The target is a small DUF3263 domain-containing protein from Williamsia. An antibody Fv meets it along an arginine-rich helix near the end of its sequence.

Target: MFAMSLKPQQQQMVEFESHWYQFGGGPSDQIRERFGMPVRDFFAELNNIVDEEPPSSLNPHDVERMRGVIRRRLWLAS

Starting antibody: VH: QVQLVQSGAEVKKPGASVKVSCKAFGYTFTGYVMHWVRQAPGQGLEWVGWIYPNTGQTRYAQKFQGRVTMTRDTSISTAYMELSRLRSDDTAVYYCARFPVTEFTGMDSWGQGTMVTVSS VL: DIQMTQSPSSVSASVGDRVTIACQASQYIKDALNWYQQRPGKAPQLLIYKASTLESGVPSRFSGSGSGTDFTLTINSLQPEDFATYYCQQDYTSRLTFGGGTKLEIK

The predicted pose of the binder on its target:
Amino acid sequence: MFAMSLKPQQQQMVEFESHWYQFGGGPSDQIRERFGMPVRDFFAELNNIVDEEPPSSLNPHDVERMRGVIRRRLWLAS
Amino acid sequence: QVQLVQSGAEVKKPGASVKVSCKAFGYTFTGYVMHWVRQAPGQGLEWVGWIYPNTGQTRYAQKFQGRVTMTRDTSISTAYMELSRLRSDDTAVYYCARFPVTEFTGMDSWGQGTMVTVSS
Amino acid sequence: DIQMTQSPSSVSASVGDRVTIACQASQYIKDALNWYQQRPGKAPQLLIYKASTLESGVPSRFSGSGSGTDFTLTINSLQPEDFATYYCQQDYTSRLTFGGGTKLEIK
């Protein structure tokens, strides 16, 4: 499977969450302020991105941790 | 080592309320969702609801909506479940169980259970 | 809410047998399926999460499989301590549901 190119905002979303996943995911107020979207939408888009194009900057173990946090944050927002 | 210690057994009359506590040891209390699960004698497991201690956010099973209140006190790492207007079919063991936020796993630690008996 | 149907409701088996327990979700849950073991008089214990990942300390004779709606717990070479009740549970949605349980009895 070949990774698709990410749009600049999508890259920023992945980078943002790559710093936050170990703390339970990015703070809701920062997500709204920085990305201009509801928390649910942010993590829904991240879930799709990471399922299709796992961040190459993270090893597989850390990618899996990040995926788990994204799923949990969607779970909490639902 | 992670441990969840629950309050002692309760005997209540129909129409009363009960409040069960669950004190957390050995982990960051606000980093995990706390679930409450009950089991009537000889029956299966039934999810009651959860509380996220970080925010106080709750979610309840439909059948308990309006009768259950879940709270927490982060200063003493303790979660509470209060069930009101008790009926005889609320007789059960009530468990607390934690659920991590930093990984997508299951309920990896459980309290010892609190027997709540509702009888006239 | 998502209904979880376990089958069989009970099974009798001998030490050394291979036992398979099924769990079916009423709708798609990806891999958000956990298995618990409960011995009589004890709290449940997590065995497997995300359909197939063994919890730390769980013997390798336990395995889980499935995705979507159909899931299986398999116990290879049944041991005396495995006689217990087994529950599946979905956490795909934020309103969790358990299966009805499968009681595994000796004989």

Antibody residues are labelled heavy or light and numbered sequentially along each chain; unlabelled residues belong to the target. At the start, both chains gather around Trp75, while heavy CDR3 lies against Arg71 and Arg72. Every structure and binding effect here is computed rather than measured.

## Trial 1: heavy T105W, light A32Y

Heavy Thr105 hydrogen-bonds to Arg72 through its backbone, and light Ala32 grazes Arg71. Predicted affinity decreases with these replacements, so the starting design remains the running best. The variant cannot be placed confidently on the target, leaving the cause unclear.

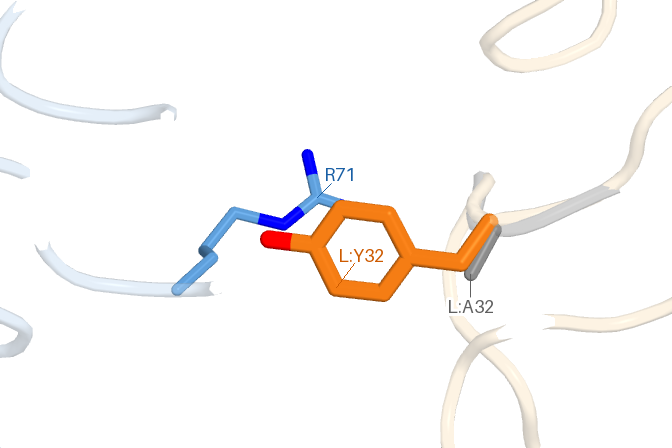
Light A32Y is overlaid on the earlier pose beside Arg71, with the old side chain gray, the new one orange and the target blue. Each close-up shows one of several predicted models, with close polar atoms joined by dashes; a bond that most other predictions lack is treated as absent in the text.

## Trial 2: heavy T28I, heavy F99M

Heavy Thr28 has no consistent contact, while heavy Phe99 rests against Arg72 and Trp75. With both replacements introduced, modelled affinity rises sharply, making this the running best.

Heavy Ile28 makes no lasting contact either, and heavy Met99 keeps the ring's partners. Light Asp91 gains a salt bridge to Arg72 as heavy Val33 leaves Trp75. Flexible methionine may give the arginine room to pair, though neither replacement is tested alone.

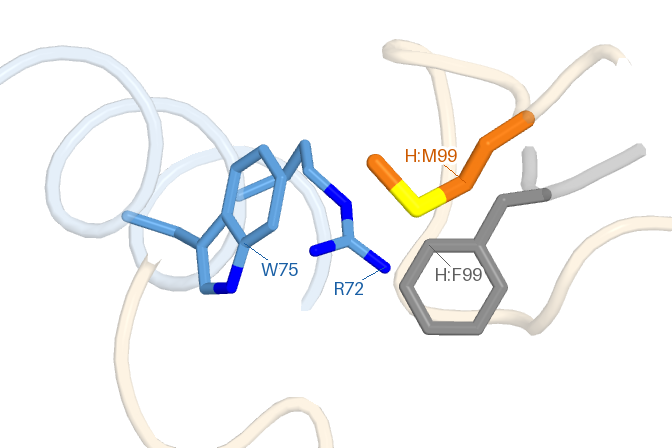
Heavy F99M is shown with Arg72 and Trp75.

## Trial 3: heavy T102I, light K30E

Heavy Thr102 skims Val69 and the loop around Phe23, and light Lys30 sits near the similarly charged Arg71. If these replacements go ahead, the running best is expected to be roughly matched, so it stays.

Heavy Ile102 leans on Phe23, and light Glu30 removes the repulsion but only brushes Arg71. These seemingly helpful changes bring no clear benefit.

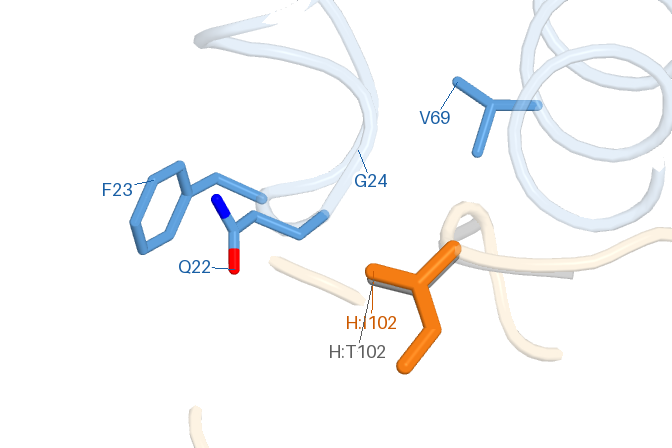
Heavy T102I is shown with Gln22, Phe23, Gly24 and Val69.

## Trial 4: heavy H35Y

Heavy His35 makes only glancing contact with Trp75. According to the prediction, the variant binds about as well as the running best, and it is not kept.

Heavy Tyr35 hydrogen-bonds to Arg72, but the antibody shifts and heavy Met99 loses Arg72 and Trp75. The gains and losses may cancel.

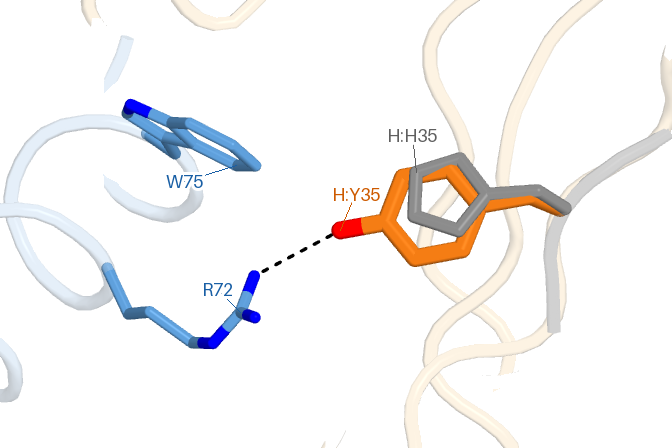
Heavy H35Y appears beside Arg72 and Trp75, with the old antibody overlaid on the new pose.

## Trial 5: heavy Q57Y

Heavy Gln57 hydrogen-bonds to the backbone of Leu76. Following the replacement, computed binding is greatly reduced, and glutamine stays.

Tyrosine lies against Leu76 without that bond, and heavy Thr105 loses its own bond to Arg72. Added bulk seems a poor substitute for a well-placed amide.

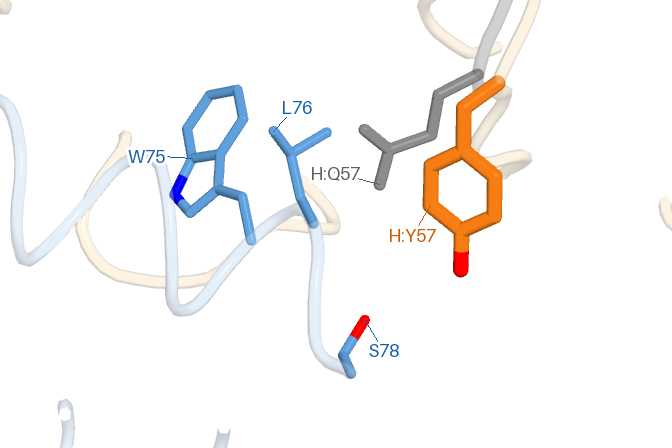
Heavy Q57Y appears near Trp75, Leu76 and Ser78, with the old antibody overlaid on the new pose.

## Trial 6: heavy F104Q, light S94L

Heavy Phe104 lies against Arg71 and Arg72, while light Ser94 touches Trp75 and hydrogen-bonds to Ser78. The pair is predicted to make the binder far inferior to the running best and is dropped.

Heavy Gln104 finds no stable partner, and light Leu94 keeps Trp75 but lacks a hydroxyl for Ser78. The antibody shifts, taking heavy Trp50 and heavy Met99 off Trp75. Either replacement could be responsible.

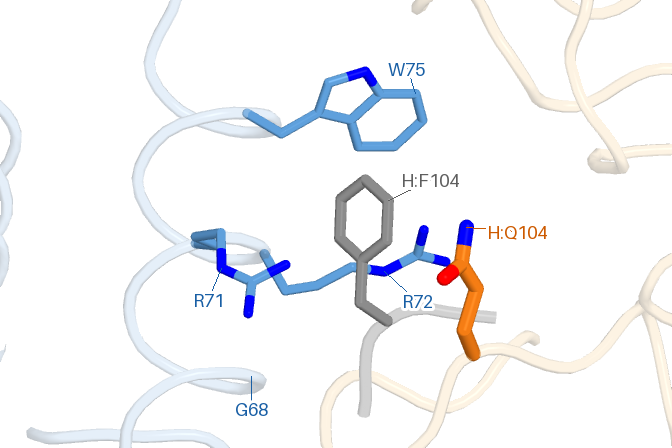
Heavy F104Q is shown with Gly68, Arg71, Arg72 and Trp75.

## Trial 7: heavy F104W

Heavy Phe104, against Arg71 and Arg72, now changes alone. Predicted affinity increases relative to the running best, and tryptophan is carried forward.

The larger ring keeps both arginines and reaches Trp75. Nearby, heavy Val101 picks up Arg73 and heavy Thr102 meets Phe23. A broad, electron-rich aromatic face probably suits this positively charged stretch of helix.

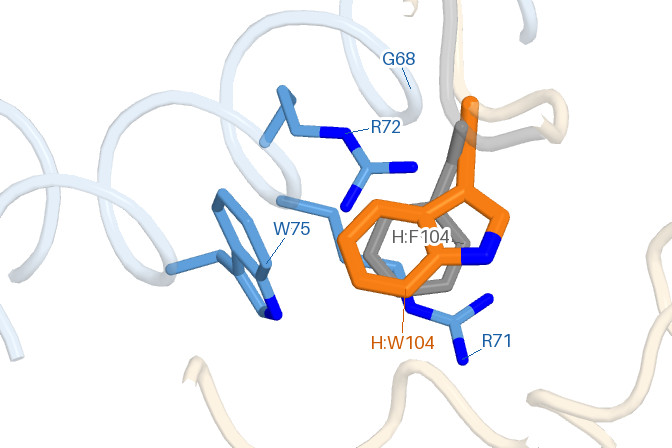
Heavy F104W is shown with Gly68, Arg71, Arg72 and Trp75.

## Trial 8: heavy V33Y

Heavy Val33 sits against Leu76. With tyrosine introduced, modelled affinity falls steeply, so valine stays.

Heavy Tyr33 touches Arg72, Trp75 and Leu76 and bonds to the Arg72 backbone. However, heavy Val101 loses Arg73 and Leu76, and heavy Thr102 loses Phe23. The ring may win its contacts by crowding out heavy CDR3.

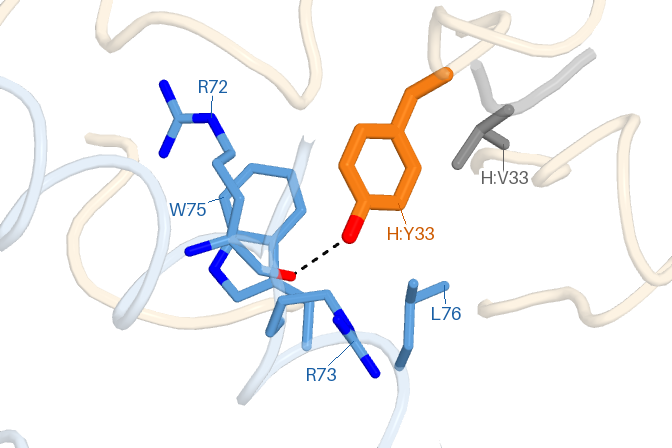
Heavy V33Y is shown with Arg72, Arg73, Trp75 and Leu76.

## Trial 9: heavy M99F, heavy W104L

Both old residues contact Arg72 and Trp75, and heavy Trp104 also covers Arg71. If these replacements go ahead, the running best is expected to remain the better binder, so neither is kept.

Heavy Phe99 retains methionine's partners, while heavy Leu104 gains Gly68 but misses Trp75. Lost aromatic reach may matter, though it cannot be separated from the return to phenylalanine.

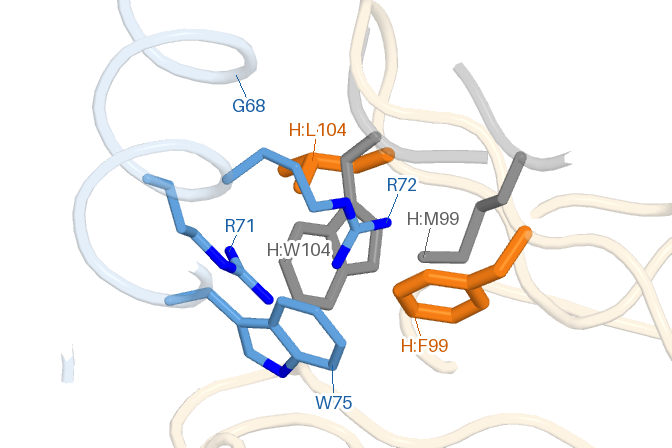
Heavy W104L and heavy M99F are shown with Gly68, Arg71, Arg72 and Trp75.

## Trial 10: heavy N54Q

Heavy Asn54 has no regular partner on the target. According to the prediction, the variant binds better than the running best, and it takes over.

Heavy Gln54 rests on Pro27 and hydrogen-bonds to the Ser28 backbone. An extra methylene apparently lets the same amide reach this loop outside the main helix.

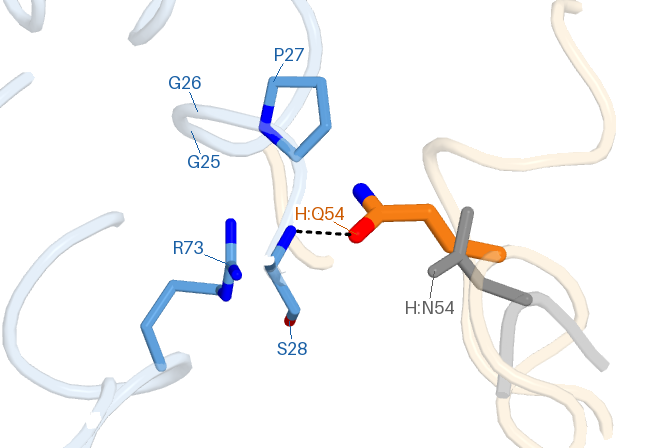
Heavy N54Q is shown with Gly25, Gly26, Pro27, Ser28 and Arg73.

## Trial 11: heavy V101N, light Y92I

Heavy Val101 nestles among Gly24, Arg72, Arg73 and Leu76, while light Tyr92 just reaches Trp75. Following these replacements, predicted binding is reduced, and both are discarded.

Heavy Asn101 loses Arg73 and Leu76, and light Ile92 stays peripheral. A polar amide may fit this niche less well than valine, although the light replacement could contribute.

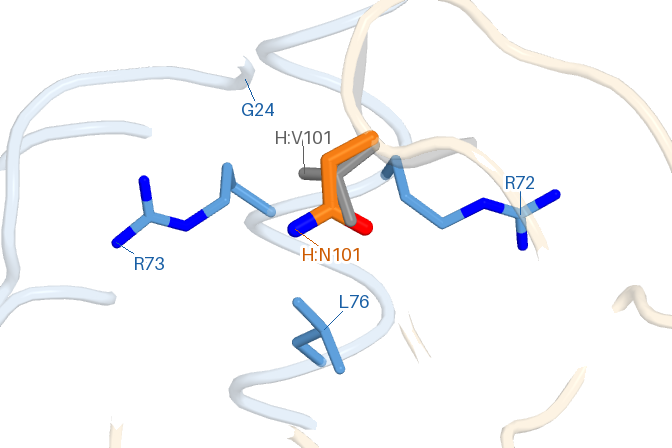
Heavy V101N is shown with Gly24, Arg72, Arg73 and Leu76.

## Trial 12: heavy W104I

Heavy Trp104 spans Arg71, Arg72 and Trp75. Isoleucine is predicted to make the binder far inferior to the running best, which stands.

Heavy Ile104 touches only Gly68 and Arg72, and heavy Gln54 loses its bond to Ser28. Hydrophobicity alone seems insufficient here.

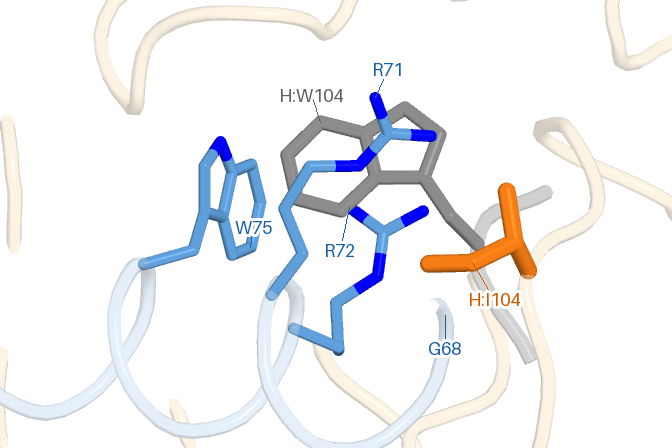
Heavy W104I is shown with Gly68, Arg71, Arg72 and Trp75.

## Trial 13: heavy Q57M, heavy W104N

Heavy Gln57 bonds to the Leu76 backbone, and heavy Trp104 covers Arg71, Arg72 and Trp75. Computed affinity decreases against the running best, so both residues stay.

The new side chains only graze the target, and the Leu76 bond disappears. Heavy Tyr52 and heavy Gln54 gain contacts with Arg73, which may cushion the loss.

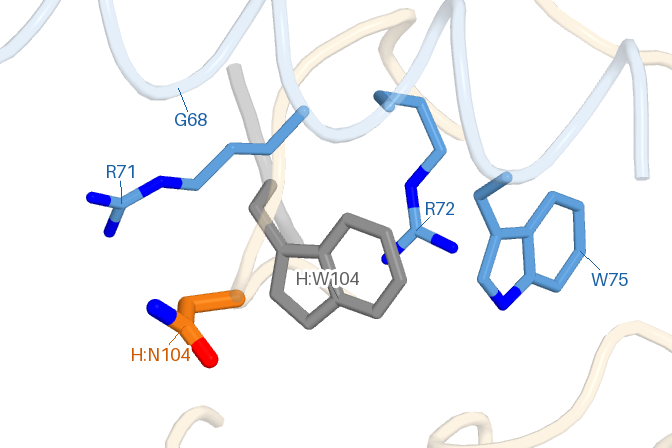
Heavy W104N is shown with Gly68, Arg71, Arg72 and Trp75.

## Trial 14: heavy W104Q

Heavy Trp104 again starts against Arg71, Arg72 and Trp75. With glutamine introduced, predicted affinity falls sharply, and tryptophan is retained.

Heavy Gln104 merely brushes Arg72, and the bond from heavy Gln54 to Ser28 is lost. The amide probably cannot supply the ring's broad surface.

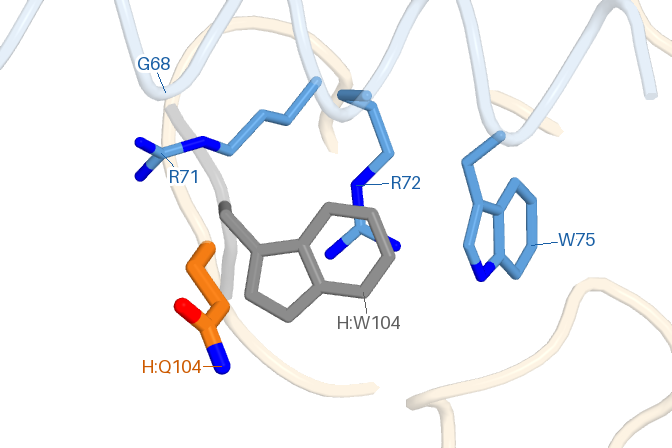
Heavy W104Q is shown with Gly68, Arg71, Arg72 and Trp75.

## Trial 15: heavy T55D, light D31Y

Heavy Thr55 scarcely reaches Ser28, while light Asp31 forms a salt bridge with Arg71. If both replacements go ahead, the running best is expected to be outperformed, so they are carried forward.

Heavy Asp55 hydrogen-bonds to Ser28, heavy Tyr52 to Arg73, and the heavy Thr102 backbone to Arg72. Light Tyr31 makes no lasting contact, and heavy Trp104 leaves Arg71. The new bonds may outweigh such losses, but neither replacement can be credited alone.

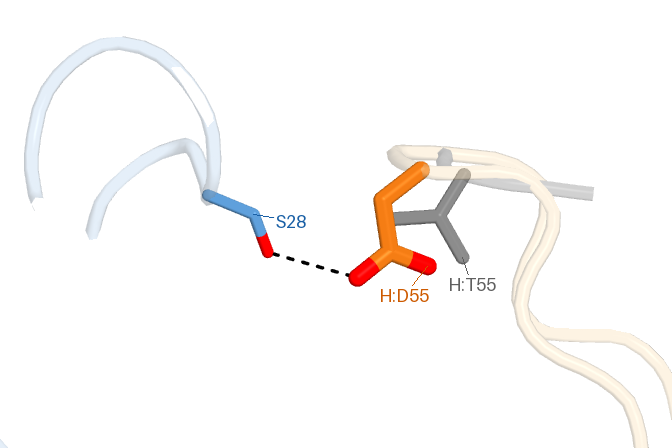
Heavy T55D is shown with Ser28.

## Trial 16: heavy V101T, heavy T102E

Heavy Val101 contacts Gly24, Arg72 and Arg73, and the heavy Thr102 backbone bonds to Arg72. According to the prediction, the variant binds much like the running best, which stays.

Heavy Thr101, similar to valine in shape, keeps the same partners. Heavy Glu102 retains the backbone bond, touches Gly68 and Val69, and forms a salt bridge with Arg65. The cost of stripping water from these polar groups may offset the gains.

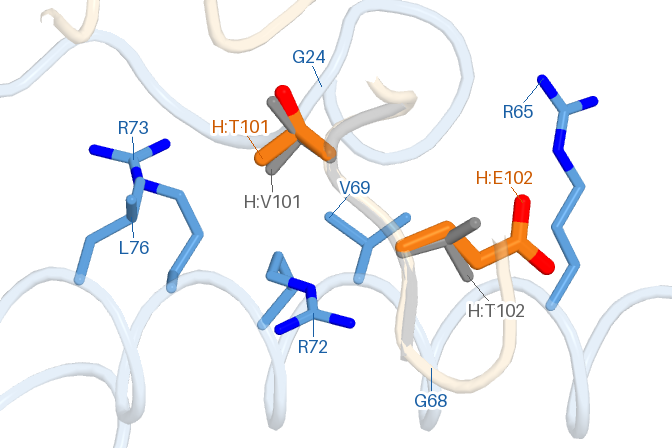
Heavy V101T and heavy T102E are shown with target residues including Gly24, Arg65, Arg72 and Arg73.

## What the target wants

The overall best comes from trial 15 and is predicted to bind far better than the start. It carries heavy T28I, N54Q, T55D, F99M and F104W, plus light D31Y.

Final antibody: VH: QVQLVQSGAEVKKPGASVKVSCKAFGYIFTGYVMHWVRQAPGQGLEWVGWIYPQDGQTRYAQKFQGRVTMTRDTSISTAYMELSRLRSDDTAVYYCARMPVTEWTGMDSWGQGTMVTVSS VL: DIQMTQSPSSVSASVGDRVTIACQASQYIKYALNWYQQRPGKAPQLLIYKASTLESGVPSRFSGSGSGTDFTLTINSLQPEDFATYYCQQDYTSRLTFGGGTKLEIK

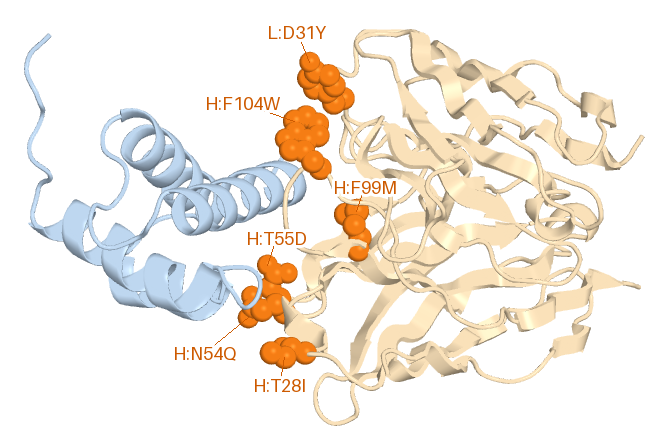
The final complex shows the target in pale blue and the antibody in pale orange, with changed side chains as orange spheres.

The predictions favor nonpolar packing around Trp75 and Leu76, supplied by heavy Val33, heavy Trp50, heavy Met99 and light Leu96. The arginines take acidic partners, with light Asp91 at Arg72 and heavy Glu103 at Arg71. Hydrogen-bonding side chains extend the interface: heavy Gln57 reaches the Leu76 backbone, heavy Tyr52 meets Arg73, and heavy Gln54 and heavy Asp55 engage Ser28. A compact, branched side chain appears to suit heavy position 101.

Tryptophan is the favored residue among those tried at heavy position 104. It has no firm contact in the final model, however, so direct packing may not fully explain the preference.

The predictions argue against aliphatic or amide side chains at that position, and against tyrosine at heavy positions 33 and 57. They also caution against counting on any new contact without checking what its neighbors give up.